Nanobody Recognition of an Acinetobacter DUF4157 Protein

A lone phenylalanine, set in a loop beside a largely helical surface, distinguished the site studied on the DUF4157 domain-containing protein from Acinetobacter. The binder was a nanobody of 122 residues.

Target sequence: MDQFSPPKYVKGLSIKFGESPFVLLAQFAFNASKQKWLKHEIEHVLHIAKQGDYDHLVKTLRQFSK

Starting binder: QLQLVESGGGLVQPGGSLRLSCAASGFTFDFFSMAWVRQPHGKGLEYIATINFDGDNTWYSDSVKGRFTISRDNAKNTLYLQMNSLKPEDTAMYYCAKTSRSPGGETTIVYKGQGTQVTVSS

All structures were predicted, and every verdict on binding was computed from them rather than measured. Numbering runs sequentially along each chain, with no antibody scheme. Each trial altered the working design, the best variant so far, in its binding loops, CDR1 to CDR3. The starting binder could not be placed reliably on the target, so its contacts were unknown.

Trial 1. F32D/T108E put acidic side chains in place of the binder's Phe32 in CDR1 and Thr108 in CDR3. Bearing these swaps, the binder was predicted to bind less strongly. Its placement remained uncertain, and neither swap could be singled out.

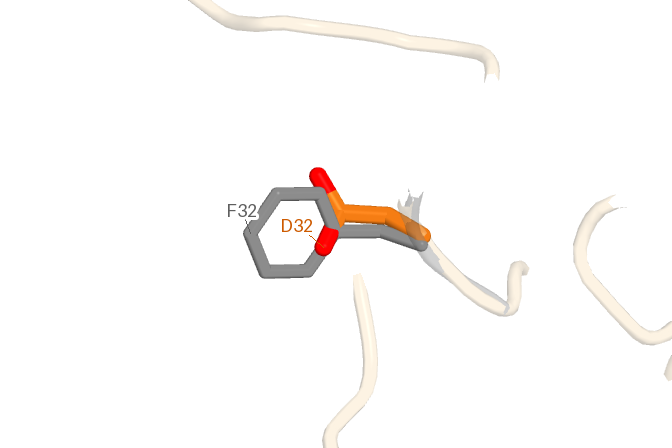
The F32D swap, with the old side chain gray and the new one orange; target residues, blue in other close-ups, are too distant to appear. Here and below, any dashes link polar atoms that lie close in one sampled model; the text goes by what most predictions agree on, which may be fewer bonds.

Trial 2. S33K replaced the small Ser33 at the end of CDR1 with a long, positively charged lysine. The modelled hold on the target became looser. No dependable structure showed why.

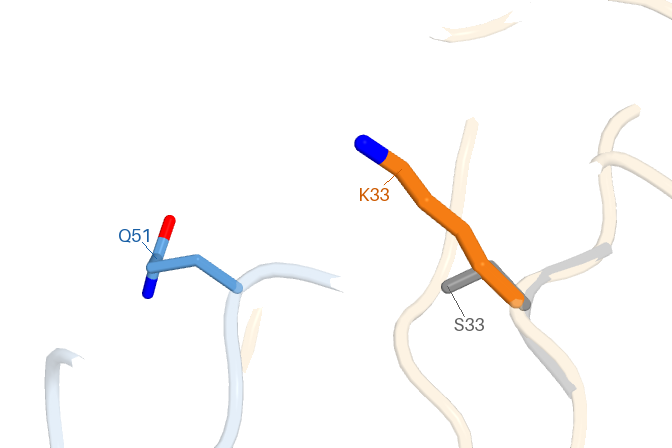
The S33K swap with target Gln51.

Trial 3. D56L exchanged Asp56 in CDR2 for leucine, similarly branched but nonpolar. The predicted affinity, set against the working design, came out even. The binder still lacked a settled position, and Asp56 stayed.

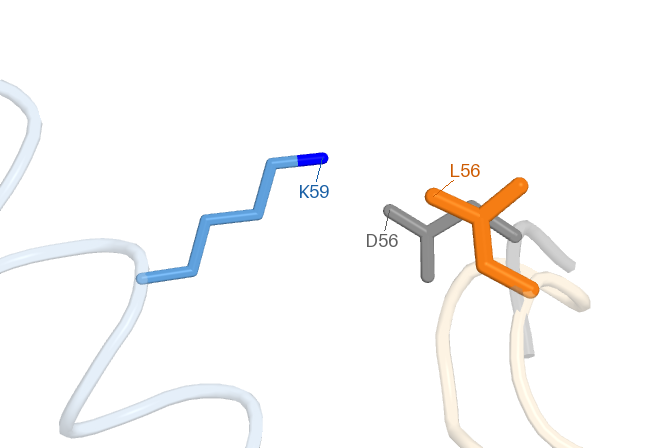
The D56L swap with target Lys59.

Trial 4. N52S/F53W shortened Asn52 and enlarged the aromatic Phe53, neighbours in CDR2. Per the model, binding moved downward. Without trustworthy contacts, the cause remained open.

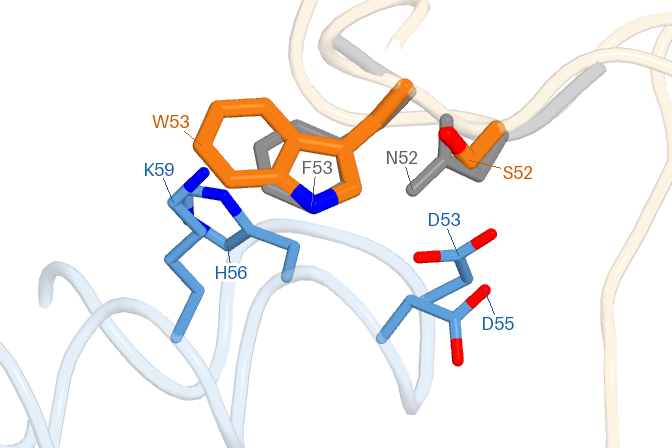
The N52S/F53W swaps with target Asp53, Asp55, His56 and Lys59.

Trial 5. D56A trimmed the side chain of the binder's Asp56 to a methyl group. With alanine there, the binder was expected to bind with unchanged strength. As with leucine, the charge seemed to matter little while the binder had no defined position.

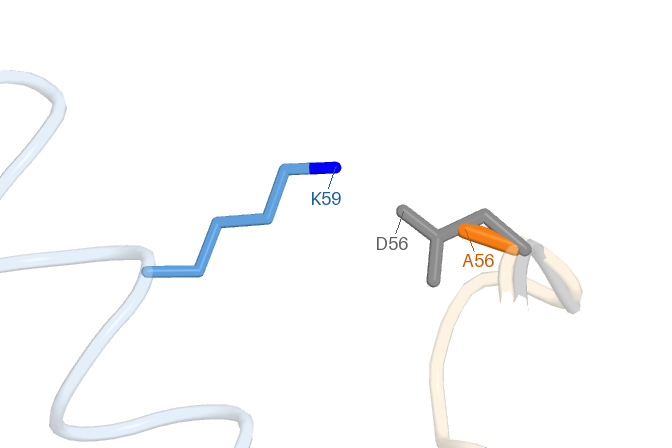
The D56A swap with target Lys59.

Trial 6. F31Y/S33D added a hydroxyl to Phe31 and put a negative charge in place of Ser33, both in CDR1. The computed effect was a looser hold. The complex was too uncertain to implicate either swap.

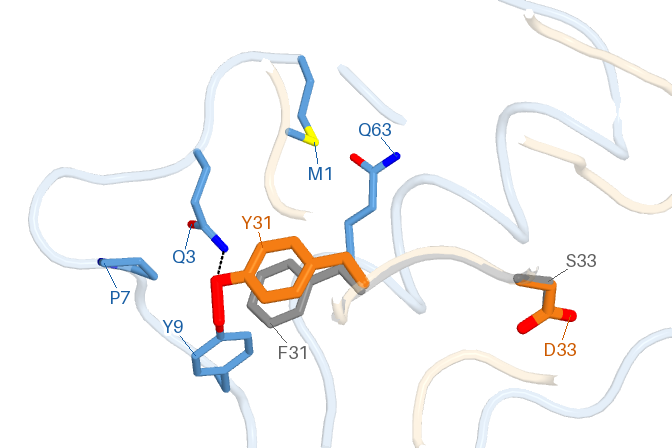
The F31Y/S33D swaps with target Met1, Gln3, Pro7, Tyr9 and Gln63.

Trial 7. S33M/F53R replaced the binder's polar Ser33 with nonpolar methionine and its aromatic Phe53 with charged arginine. In predicted affinity, the variant came out level with the working design. No reliable placement emerged, and the swaps could have been individually neutral or have offset each other.

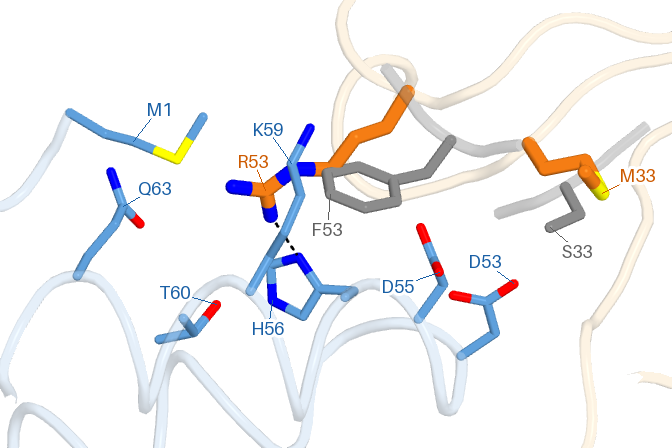
The S33M/F53R swaps with target residues including Asp53, Asp55, His56 and Lys59.

Trial 8. P103A removed the ring of Pro103, which constrained the CDR3 backbone. Modelled binding moved neither up nor down. Contacts remained unresolved, and freeing the backbone apparently offered nothing by itself.

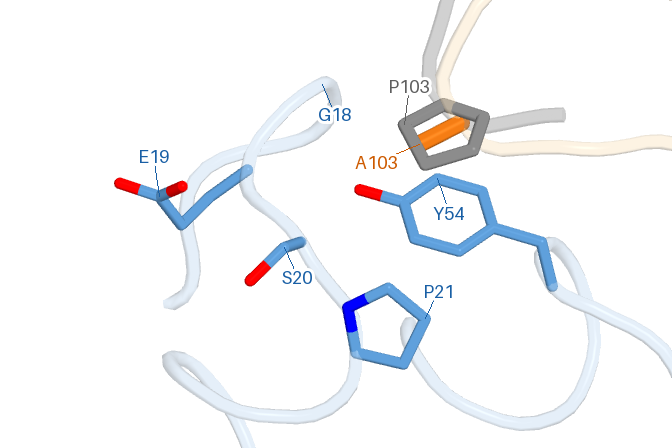
The P103A swap with target Gly18, Glu19, Ser20, Pro21 and Tyr54.

Trial 9. R101K kept the positive charge of Arg101 in CDR3 but exchanged its broad guanidinium group for a compact amine. Carrying lysine, the binder was predicted to bind about as strongly as before. Its position was still undefined, and the starting sequence remained the working design.

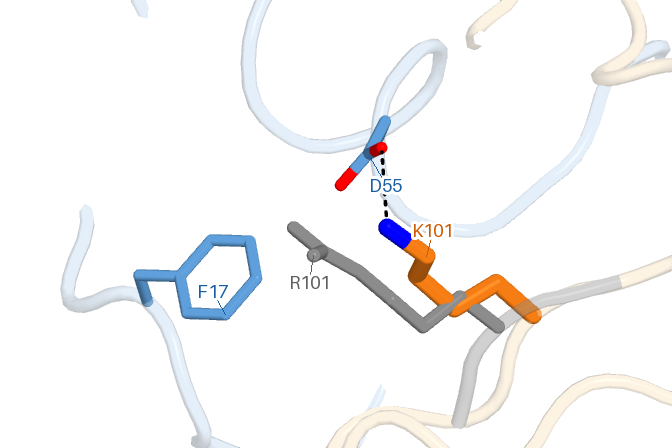
The R101K swap with target Phe17 and Asp55.

Trial 10. F31G removed the whole side chain of Phe31 in CDR1. The predicted hold became tighter. The binder now took up a credible position, with the backbone of its Gly31 hydrogen-bonded to the backbone of target Asp53. The aromatic ring had probably kept CDR1 from approaching this target loop. The variant became the working design.

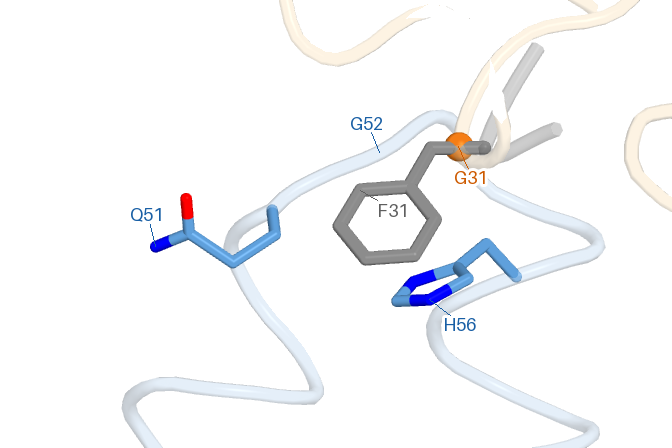
The F31G swap with target Gln51, Gly52 and His56.

Trial 11. G31D put aspartate in place of the binder's Gly31, the backbone partner of target Asp53. Computed affinity came out even with the working design. The binder shifted: its Asp31 and Asp30 formed salt bridges with target Lys59, and its Asn52 settled against target Phe17. Meanwhile, its Ser33 lost hydrogen bonds to target Asp53, and its Phe32 left target Gly52. Gains and losses plausibly cancelled, suggesting that freedom from a bulky ring mattered more here than glycine itself. Gly31 was retained.

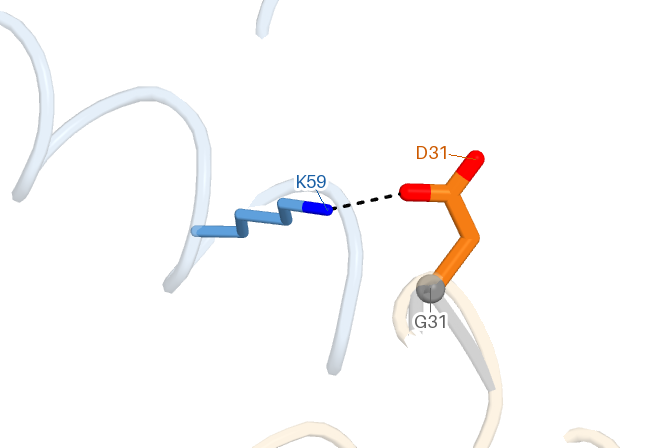
The G31D swap with target Lys59.

Trial 12. F53W enlarged the binder's Phe53, which lay against target Asp55, His56 and Lys59. Per the model, binding declined. The variant could no longer be placed with confidence, perhaps because the wider indole ring fitted poorly against the helix. Phe53 stayed.

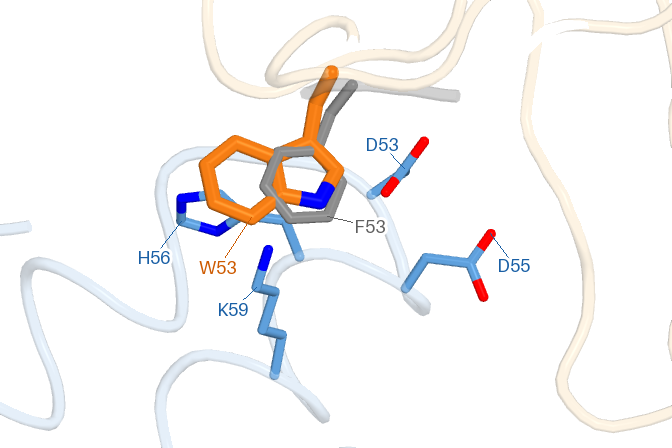
The F53W swap with target Asp53, Asp55, His56 and Lys59.

Trial 13. T28N/R101G changed the binder's Thr28, which grazed target Gln51, and its Arg101, which rested against target Asp55 and formed a salt bridge with it. With both swaps, the binder was predicted to bind far less strongly. No reliable placement survived. Glycine may have deprived CDR3 of a supporting side chain and made it too flexible, although the effect of T28N could not be separated.

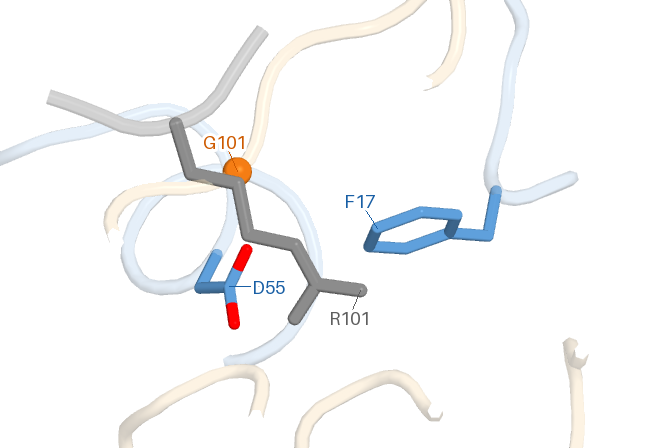
The R101G swap with target Phe17 and Asp55.

Trial 14. F32I/T99A altered the binder's Phe32, which leaned on target Gly52 and Asp53, and its Thr99 in CDR3, which only brushed Asp53. The modelled hold became much looser, and the binder lost its defined position. Branched isoleucine might have fitted badly beside the target loop, or Thr99 might have helped shape CDR3; the paired swap left both possible.

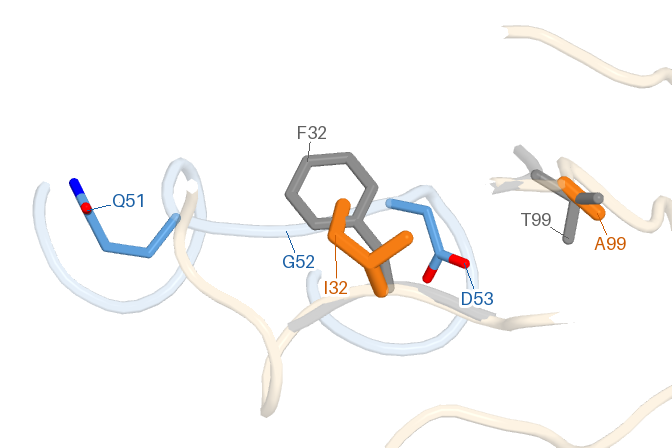
The F32I/T99A swaps with target Gln51, Gly52 and Asp53.

Trial 15. F32G/R101K removed the binder ring lying on target Gly52 and Asp53, and put lysine in place of the arginine paired with target Asp55. Predicted affinity came out ahead of the working design. The binder shifted, leaving Gly32 in faint contact with target Asp55, while Lys101 lay along target Tyr54 and shared a backbone-to-backbone hydrogen bond with it. Binder Gly31 and Ser33 gave up their hydrogen bonds to target Asp53, but Ser33 gained one to target Asp55, and binder Asp30 gained a salt bridge and a hydrogen bond with target Lys59. A slimmer CDR1 may have allowed better seating. Neither swap earned sole credit, since R101K had been tested alone only in the starting sequence. Both were carried forward.

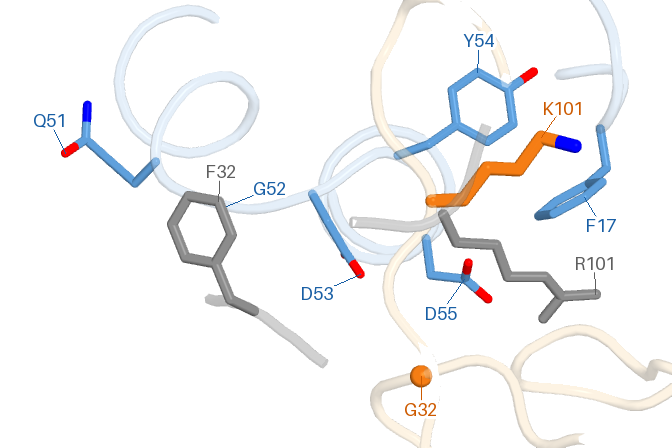
The F32G/R101K swaps with target Phe17, Gln51, Gly52, Asp53, Tyr54 and Asp55.

Trial 16. P103L put leucine in place of the binder's Pro103, which scarcely reached target Pro21. Modelled binding moved sharply upward. Leu103 nestled against target Pro21, Asp53, Tyr54 and Leu57. Its longer hydrocarbon side chain probably covered a largely nonpolar patch that proline could not fill. The neutral result with short alanine agreed with this reading, though it came from an earlier background. Leu103 entered the working design.

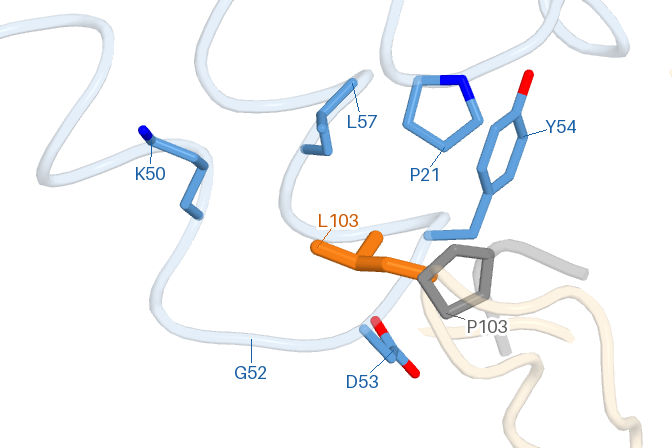
The P103L swap with target Pro21, Lys50, Gly52, Asp53, Tyr54 and Leu57.

Trial 17. N57F placed an aromatic ring at Asn57 in CDR2, which rested on target Phe17. Bearing this swap, the binder was predicted to bind with essentially unchanged strength. Phe57 met the same target ring and found no new partner, so asparagine apparently sufficed and was kept.

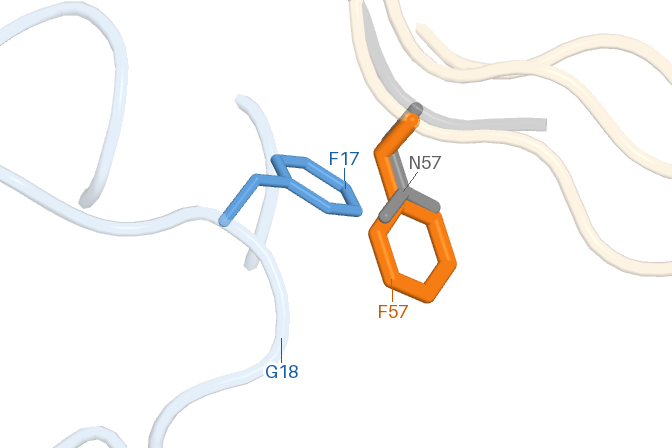
The N57F swap with target Phe17 and Gly18.

The best design overall came from trial 16 and carried F31G/F32G/R101K/P103L. Its predicted binding was far better than that of the starting binder, and its interface was modelled with moderate confidence.

Final binder: QLQLVESGGGLVQPGGSLRLSCAASGFTFDGGSMAWVRQPHGKGLEYIATINFDGDNTWYSDSVKGRFTISRDNAKNTLYLQMNSLKPEDTAMYYCAKTSKSLGGETTIVYKGQGTQVTVSS

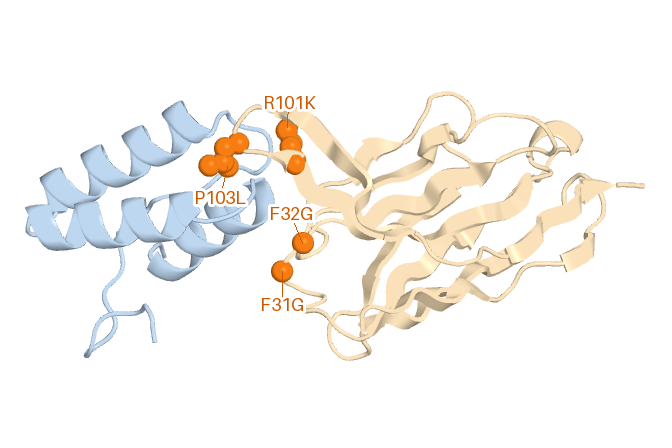
The whole final complex, with the target pale blue, the binder pale orange and the side chains that differ from the start as orange spheres.

The predictions favored a binder with little bulk in CDR1 and nonpolar reach in CDR3. The clearest single gains came from leucine at 103, against target Pro21, Tyr54 and Leu57, and from removing the ring at 31, where glycine and aspartate served about equally. Glycine at 32 and lysine at 101 were favored as a pair. In CDR2, Phe53 spanned target Phe17, Asp55, Val58, Lys59 and Arg62, with binder Asn52 and Asn57 also resting on Phe17.

Polar contacts completed the modelled interface. Binder Ser33 and Ser100 hydrogen-bonded to target Asp55 and Asp53, respectively. Binder Asp30 paired with target Lys59, and binder Asp54 and Asp56 with target Arg62. These contacts suggested keeping small hydroxyl and acidic side chains there, although none was tested in the final arrangement. The predictions disfavored an aromatic ring at binder position 31, lysine at 33 in the starting sequence and tryptophan at 53, and they weighed most heavily against the paired swaps T28N/R101G and F32I/T99A.